# Shaping a nanobody against a DUF3572 domain protein

A single arginine supplies the only positive side chain at this site on a DUF3572 domain-containing protein from Hyphomicrobiales. It borders a largely helical surface where hydrophobic residues lie alongside amides and acids. The binder is a 125-residue nanobody, numbered sequentially along its chain. All structures here are computer predictions, and all outcomes are calculated from their interfaces rather than measured.

Target sequence: MIANQEEAEELAIEALGFIAQDNELTGRFLALTGLAGDDIRQAVATPGFQAGVLEFLLSHEPTLLAFCSAALKDPQQVAQAFALLPGGKHIER

Starting nanobody: EVQLQASGGGFVQPGGSLRLSCAASGYLFEFINMGWFRQAPGKEREFVSAILGGGSSTTYYADSVKGRFTISRDNSKNTVYLQMNSLRAEDTATYYCAPALGNPGLSTLAQYGYWGQGTQVTVSS

Predicted structure:
């Protein structure tokens, strides 16, 4: 159960690490966000970016399930974390 | 998958020191949580140490190595290090580096994803 924003931020950072260890996922993430690696270093602590990482997972079920299997989480925990982050609802566009 | 290569092992006497290196390929290496694990013959692989990515660089250690081992990372070289001091015979094992998931603060850290070859550490008089 993800209970607060701090836990949601931790999950988002863990999710970024999961994406980063897979070259194909990294490429898709960068293409969809339009960011370079240096941009990510500056943005990583911002709630908007963190929500974007979780949205990336939530928008593609096979990737979401792969992360959840590796991280020992439920997909509902990822959705809960997304809803707890500032800007989570703004990414639905 | 990123490629990981552990190196730096060898033979040392009890009380000696070694520094292990884990070279990684990967564009966003600095965001990957990394861990060191070891396996002695006939035993299960066990957690040794971890260092979080994402700028925090928070470190975790198994009780058996606290105060003797130090994990660090150099993101400009895509490398994680394990400095092992005051080595003991029970530290003899093959050491592996790998991405880590789970919450190390809750002692639920698990190795995940792809990992490379290990490097042998043998502590013997």
């Amino acid at each position: 159960m993800i209970a607060n924003q701090e836990e949601a931020e931790e999950l988002a950072i863990e999710a970024l690490g999961f994406i980063a260890q897979d070259n194909e996922l990294t490429g898709r993430f960068l293409a969809l966000t339009g960011l370079a690696g240096d941009d990510i270093r500056q943005a990583v602590a911002t709630p908007g970016f963190q929500a974007g990482v979780l949205e990336f997972l939530l928008s593609h079920e096979p990737t979401l399930l792969a992360f959840c299997s590796a991280a020992l989480k439920d997909p509902q925990q990822v959705a809960q974390a997304f809803a707890l982050l500032p800007g989570g609802k703004h990414i639905e566009r | 998958e990123v490629q990981l290569q552990a190196s730096g092992g060898g033979f040392v006497q009890p009380g000696g020191s070694l520094r292990l290196s884990c070279a990684a390929s990967g564009y966003l290496f600095e965001f990957i949580n990394m861990g060191w694990f070891r396996q002695a013959p006939g035993k299960e692989r066990e957690f040794v140490s971890a260092i979080l990515g994402g700028g925090s660089s928070t470190t975790y250690y198994a009780d058996s190595v606290k105060g003797r081992f130090t994990i660090s990372r150099d993101n400009s070289k895509n490398t994680v290090y394990l400095q092992m001091n005051s080595l003991r015979a029970e530290d003899t094992a093959t050491y592996y580096c790998a991405p880590a998931l789970g919450n190390p603060g809750l002692s639920t850290l698990a190795q995940y994803g792809y990992w490379g070859q290990g490097t042998q550490v043998t502590v013997s008089s």

At the start, the binder's CDR1 covers the hydrophobic patch with Tyr27, Leu28 and Phe31, while Glu30 forms a salt bridge with that arginine, target Arg41. In CDR3, Leu101 rests against target Glu14, Ala70 and Ala71. Each mutant is compared with the template, meaning the best design so far.

## 1. Gly26Lys, Leu101Met, Gly102Ala

This mutant comes out far ahead in the prediction. In CDR1, Gly26 had no steady contact, whereas lysine lies against target Gln21 and hydrogen bonds to its backbone. In CDR3, Met101 keeps leucine's neighbours and Ala102 keeps the backbone hydrogen bond to target Glu14. The pose shifts, bringing binder Tyr112 onto target Phe18 and taking binder Leu28 off target Ala20. The lysine is a plausible contributor, though its share cannot be separated. All three changes enter the template.

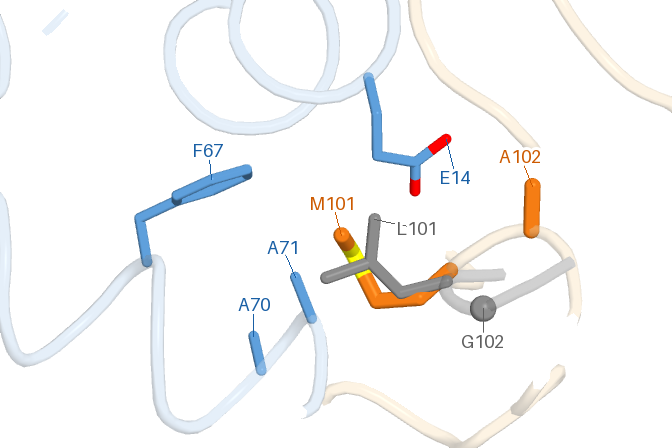
Leu101Met and Gly102Ala near target Glu14, Phe67, Ala70 and Ala71, with old side chains in gray, new ones in orange and target residues in blue. In every panel, a dashed line is a polar contact in that particular model; the discussion ignores those that don't recur across predictions.

## 2. Phe31Tyr, Gly113Thr

The modelled interaction gets weaker. Phe31 in CDR1 touches target Leu16, Ile40, Arg41 and Val44, but tyrosine retains only Leu16 and Val44. Its added hydroxyl may be awkward to accommodate in this pose. Position 113 in CDR3 makes no steady contact either way, so any effect there is probably indirect. The template stays.

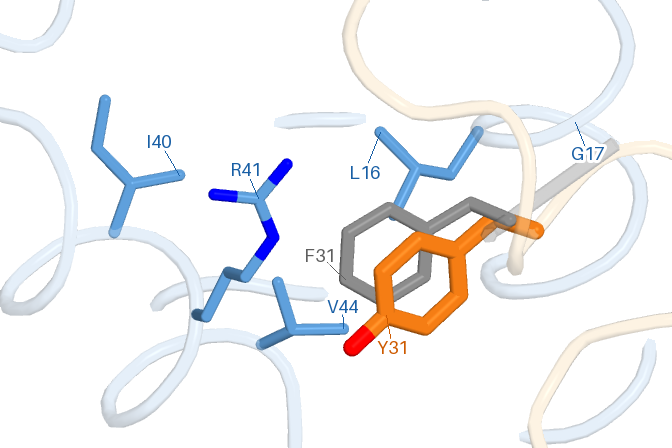
Phe31Tyr beside target Leu16, Ile40, Arg41 and Val44.

## 3. Glu30Lys, Leu109Tyr, Tyr114Lys

The prediction puts this mutant far behind, and cannot place it reliably on the target. In the template, Glu30 pairs with target Arg41, CDR3 Leu109 leans on target Gln21, and Tyr114 grazes Gln21 and Asp22. Turning a salt bridge into two neighbouring positive charges is a likely cost, although the CDR3 changes could also matter. None is kept.

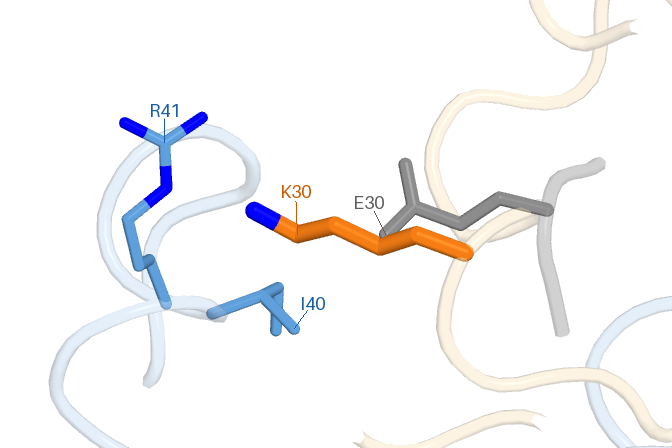
Glu30Lys near target Ile40 and Arg41.

## 4. Lys26Pro, Gly105Ser

Here the modelled interaction is much weaker. Proline has no hydrogen bond donor to replace lysine's link to the target Gln21 backbone, and it only brushes Ala20 and Asn23. Position 105 in CDR3 has no steady contact before or after. Binder Val2, Leu28 and Leu106 gain contacts with target Gln21, Ala20 and Leu72 respectively, but these apparently do not compensate. The template is unchanged.

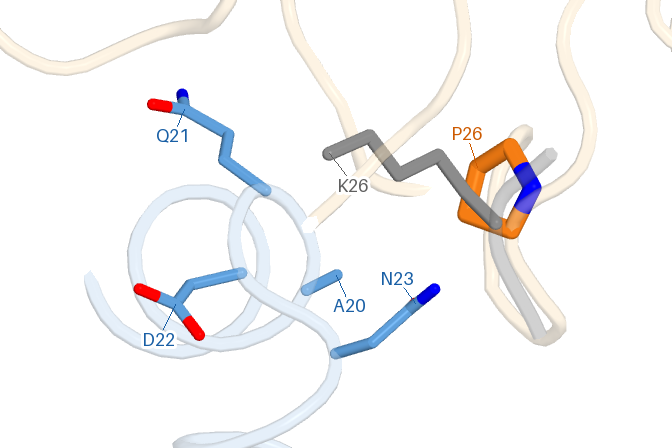
Lys26Pro beside target Ala20, Gln21, Asp22 and Asn23.

## 5. Lys26Leu, Leu28Gly

This pair falls far behind in the prediction, with no dependable bound structure. Leucine's side chain cannot supply the hydrogen bond that Lys26 makes, and glycine removes the side chain that covered target Thr26 and Ile40. CDR1 plausibly loses a polar anchor and a hydrophobic one together. Both changes are dropped.

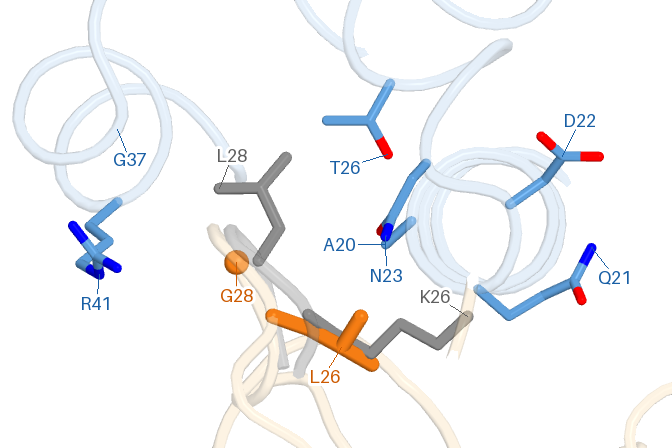
Lys26Leu and Leu28Gly laid onto the template's pose, near target Gln21, Thr26, Gly37 and Arg41.

## 6. Glu30Arg, Gln111Arg

The mutant comes out far behind, and the prediction leaves its placement uncertain. Arginine at 30 would face target Arg41 with like charge where glutamate made a salt bridge. Gln111 in CDR3 only skims target Ser69 and Ala70. The resemblance to mutant 3 suggests that position 30 tolerates positive charge poorly, though neither mutant isolates it. The template stands.

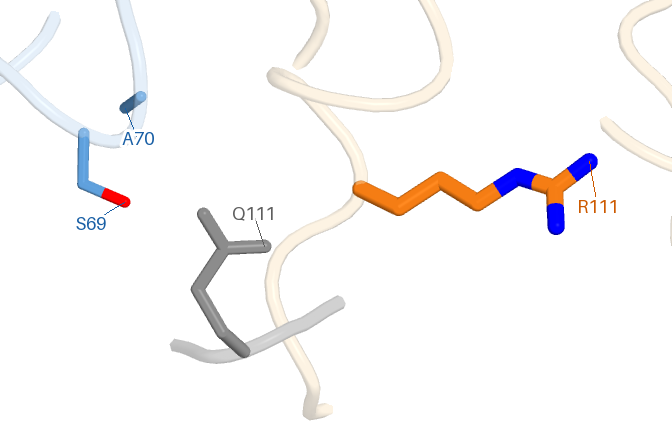
Gln111Arg laid onto the template's pose, beside target Ser69 and Ala70.

## 7. Tyr27Leu, Gly105Leu

These changes weaken the modelled interaction. Tyr27 spreads across target Thr26, Leu30 and Gly37 and hydrogen bonds to the Gly37 backbone. The shorter leucine makes only glancing contact with Thr26, Leu30 and Arg41, while binder Leu28 regains target Ala20. Leu105 finds no steady partner, but replacing a glycine could restrict CDR3, so the cost may lie in either loop. Neither change is kept.

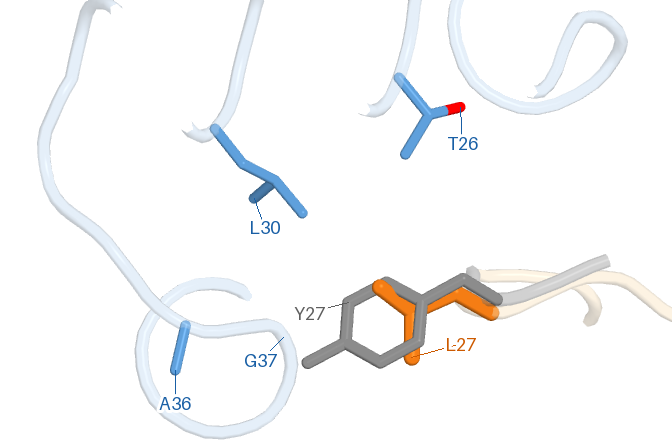
Tyr27Leu near target Thr26, Leu30, Ala36 and Gly37.

## 8. Phe31Tyr, Met101Lys

The modelled interaction gets much stronger. Tyr31 keeps target Leu16 and Val44 and exchanges Ile40 and Arg41 for Ile13. Lys101 keeps target Ala70 and trades Glu14 and Ala71 for Phe18. Lysine's long hydrocarbon stem can lie against a ring while its charged tip stays solvated.

The pose shifts as well. Binder Ala102 nestles against target Glu14 and Ala70 but loses its backbone hydrogen bond, and binder Leu28 meets Arg41. Binder Glu30 and Tyr112 stop resting on Arg41 and Phe18 respectively. Since Phe31Tyr also appeared in mutant 2, the gain probably depends on Lys101 or on the combination. Both join the template.

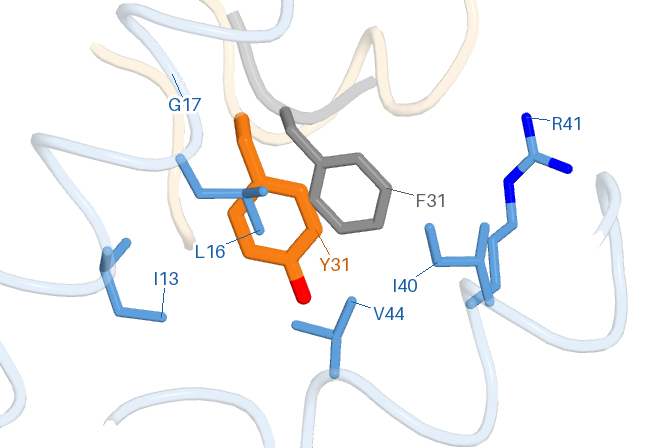
Phe31Tyr among target Ile13, Leu16, Ile40, Arg41 and Val44.

## 9. Ile32Tyr, Lys101Arg, Ala102Arg

This mutant lands far behind in the prediction, without a trustworthy pose. In the template, Ile32 of CDR1 sits against target Ala20 and Gln21, Lys101 against Phe18 and Ala70, and Ala102 against Glu14, Ala70 and Ala71. All three replacements are larger, so crowding is a reasonable guess, especially where arginine replaces alanine. The template is retained.

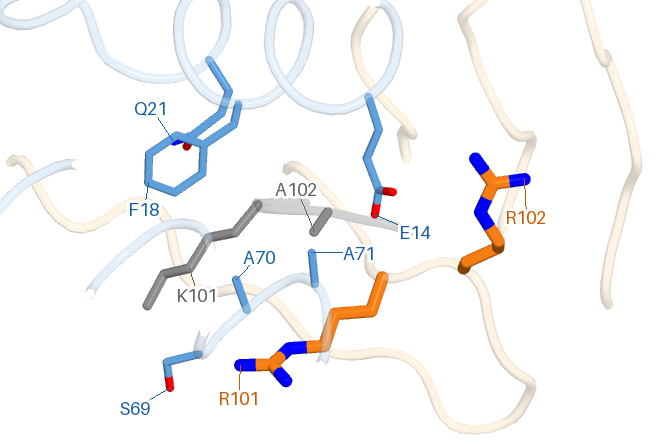
Ala102Arg and Lys101Arg laid onto the template's pose, near target Glu14, Phe18, Ala70 and Ala71.

## 10. Tyr27Leu, Gly113Thr

This combination comes out ahead in the prediction. Leu27 keeps target Gly37 but gives up Thr26 and Leu30, and binder Leu28 leaves Arg41. Thr113 has no steady contact, yet its neighbour Tyr114 gains a hydrogen bond to target Asp22, perhaps because threonine restrains the end of CDR3. Each change appeared earlier in a mutant that fell behind, so their value seems to depend on context. Both are carried forward.

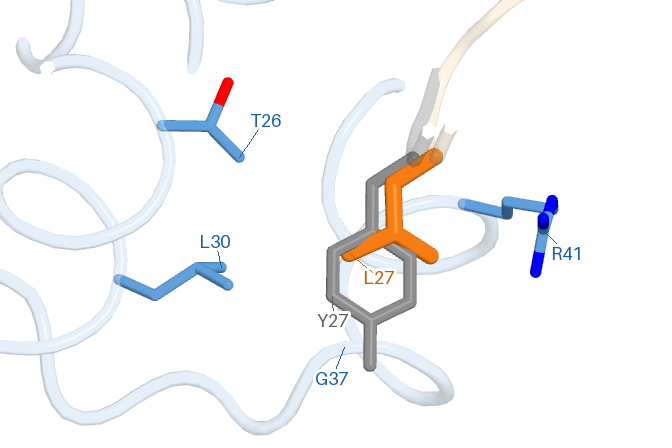
Tyr27Leu beside target Thr26, Leu30, Gly37 and Arg41.

## 11. Lys26Phe, Lys101Met

A much weaker modelled interaction results. Lys26 now hydrogen bonds to target Asn23 in the template, whereas phenylalanine simply rests on Gln21. Met101 holds target Ala70 but loses Phe18. As the pose shifts, binder Leu27 leaves Gly37 for Thr26 and a backbone hydrogen bond to Asn23. Binder Leu28 swaps Leu16 for Thr26, and Tyr31 loses Ile13. The lysines may help hold CDR1 over the hydrophobic patch, and the template keeps both.

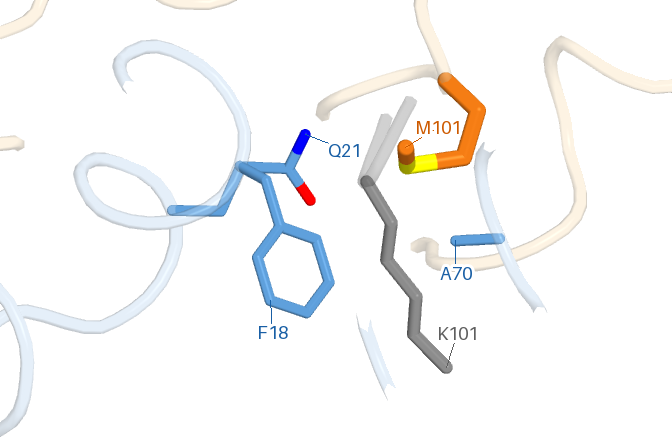
Lys101Met near target Phe18, Gln21 and Ala70.

## 12. Lys26Val, Ile32Trp

The prediction places this mutant well behind the template. Valine is short and nonpolar, and the hydrogen bond to target Asn23 goes with no steady contact in its place. Trp32 touches the same Ala20 and Gln21 as isoleucine, but its bulk may displace CDR3. Binder Ala100 gains a backbone hydrogen bond to Gln21, while Lys101 loses Phe18 and Tyr114 loses its bond to Asp22. Neither change is adopted.

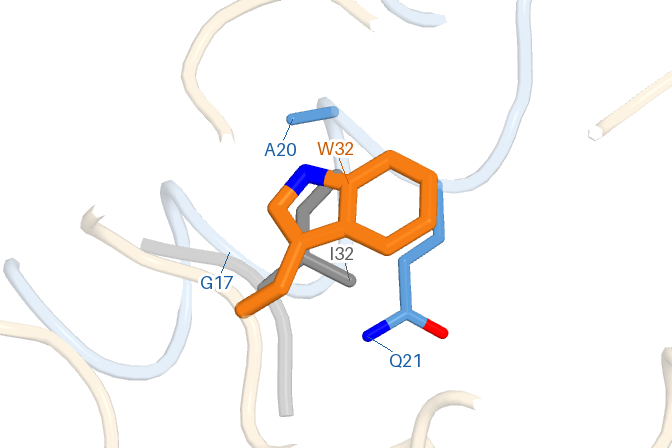
Ile32Trp beside target Gly17, Ala20 and Gln21.

## 13. Leu27Tyr, Tyr31Phe, Lys101Leu

Restoring these starting residues makes the modelled interaction much weaker. Tyr27 recovers target Thr26 and Leu30 and makes hydrogen bonds with Gly37 and Arg41. Phe31 trades Ile13 for Arg41, which binder Glu30 also touches again, and Leu101 keeps lysine's neighbours. However, binder Leu28 loses target Leu16 and Tyr114 loses its bond to Asp22. With so much regained, the contacts do not readily explain the size of the drop. The template stays.

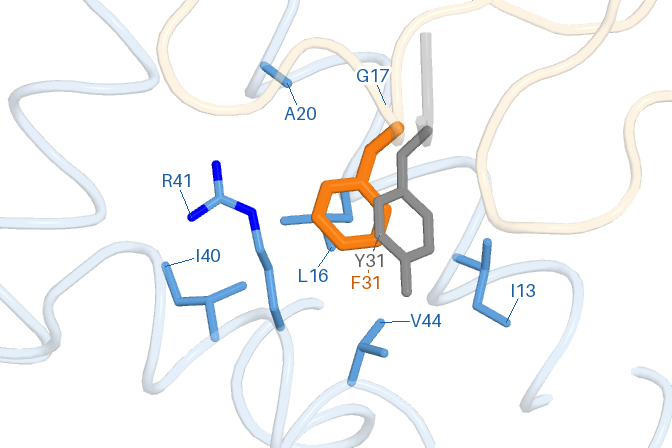
Tyr31Phe among target Ile13, Leu16, Ile40, Arg41 and Val44.

## 14. Leu27Arg, Leu28Lys

This mutant trails by a wide margin in the prediction, which finds no convincing way to seat it. Leu27 lay against target Gly37, and Leu28 against Leu16, Ala20 and Ile40. Charged groups on that nonpolar surface would be costly to strip of water, and nearby target Arg41 could repel them. The template keeps its leucines.

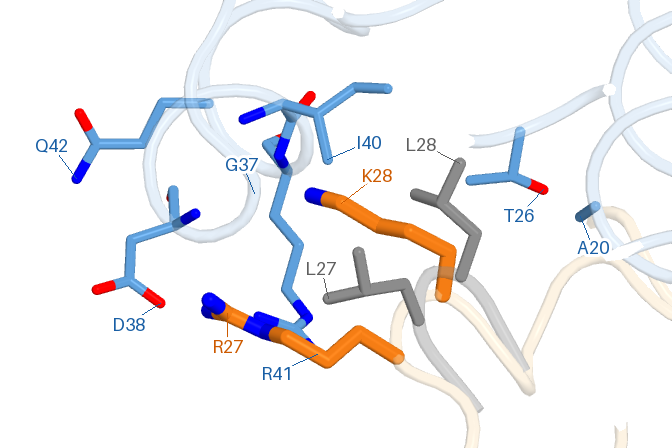
Leu28Lys and Leu27Arg laid onto the template's pose, near target Ala20, Gly37, Ile40 and Arg41.

## 15. Leu28Asn, Ile32Leu, Pro104Ser

The modelled interaction weakens sharply. Asn28 touches target Ile40 and hydrogen bonds to its backbone, but abandons Leu16 and Ala20. Leu32 keeps isoleucine's contacts. In CDR3, Pro104 sat against target Ala71 and Leu72, which serine only skims. Binder Leu27 also moves from Gly37 to Asp38 and Asp39, and Tyr31 loses Ile13. One new hydrogen bond seems poor compensation for lost hydrophobic contact in both loops. Nothing carries forward.

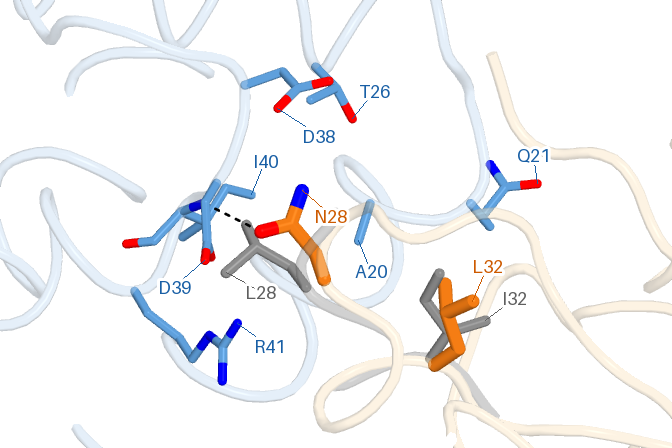
Leu28Asn and Ile32Leu near target Ala20, Gln21, Ile40 and Arg41.

## 16. Tyr31Phe, Tyr114Ser

The mutant comes out behind in the prediction. Phe31 keeps target Leu16 and Val44 but misses Ile13. Serine at 114 still has a hydroxyl, yet it is apparently too short to reach target Asp22. Binder Glu30 regains Arg41 while Leu28 loses Leu16, as in mutant 13. Either tyrosine could account for the difference, and both remain in the template.

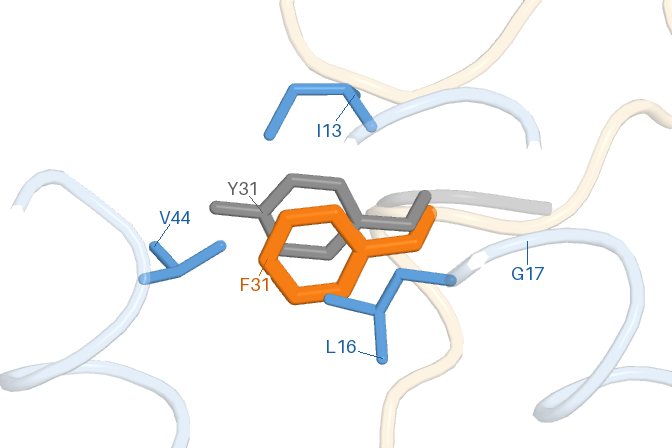
Tyr31Phe beside target Ile13, Leu16, Gly17 and Val44.

## 17. Tyr31Met, Pro99Tyr, Lys101Ser

Together these changes give a far weaker modelled interaction. Met31 touches the same target Ile13, Leu16 and Val44 as tyrosine, and Tyr99 in CDR3 meets Gln21 as proline did. Ser101 only grazes Phe18 and Ala70, and binder Tyr114 loses its bond to Asp22. Losing lysine's reach is a plausible cause, though replacing proline may also loosen the loop. The template is unchanged.

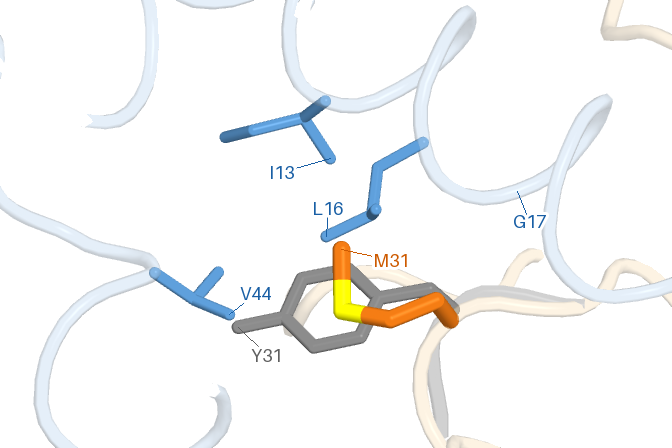
Tyr31Met beside target Ile13, Leu16, Gly17 and Val44.

## What this target wants

The best design is mutant 10, which has a confidently modelled interface and comes out far ahead of the start in the prediction. Relative to the start, it carries Gly26Lys, Tyr27Leu, Phe31Tyr, Leu101Lys, Gly102Ala and Gly113Thr.

Final nanobody: EVQLQASGGGFVQPGGSLRLSCAASKLLFEYINMGWFRQAPGKEREFVSAILGGGSSTTYYADSVKGRFTISRDNSKNTVYLQMNSLRAEDTATYYCAPAKANPGLSTLAQYTYWGQGTQVTVSS

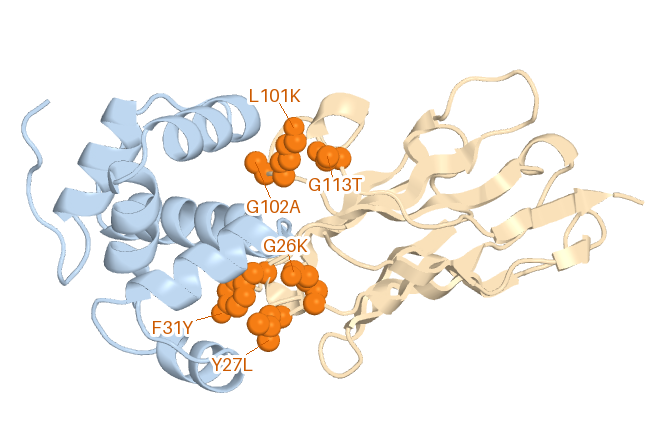
The whole final complex, with the target in pale blue, the binder in pale orange and side chains that differ from the start as orange spheres.

In CDR1, the predictions favor a long hydrogen bond donor, Lys26, reaching target Asn23, followed by cover for the hydrophobic patch. Leu28 meets target Leu16, Ala20 and Ile40, Tyr31 spans Ile13, Leu16 and Val44, and the compact Ile32 fits against Ala20 and Gln21. Leu27 and Tyr31 are favored only in the right combination.

In CDR3, they favor the long Lys101 against target Phe18 and Ala70, a small Ala102, and Pro104 against Ala71 and Leu72. Hydrogen bonds complete the interface, from binder Asn103 to target Glu14, Gln111 to the Ala70 backbone, and Tyr114 to Asp22.

The predictions disfavor nonpolar replacements for Lys26, glycine or polar residues at 28, large aromatics at 32, and positive charge at 27, 28 or 30 near target Arg41. Every mutant that replaces Lys101 also falls far behind. Because changes always come in groups, these preferences are inferred from patterns and are not isolated effects.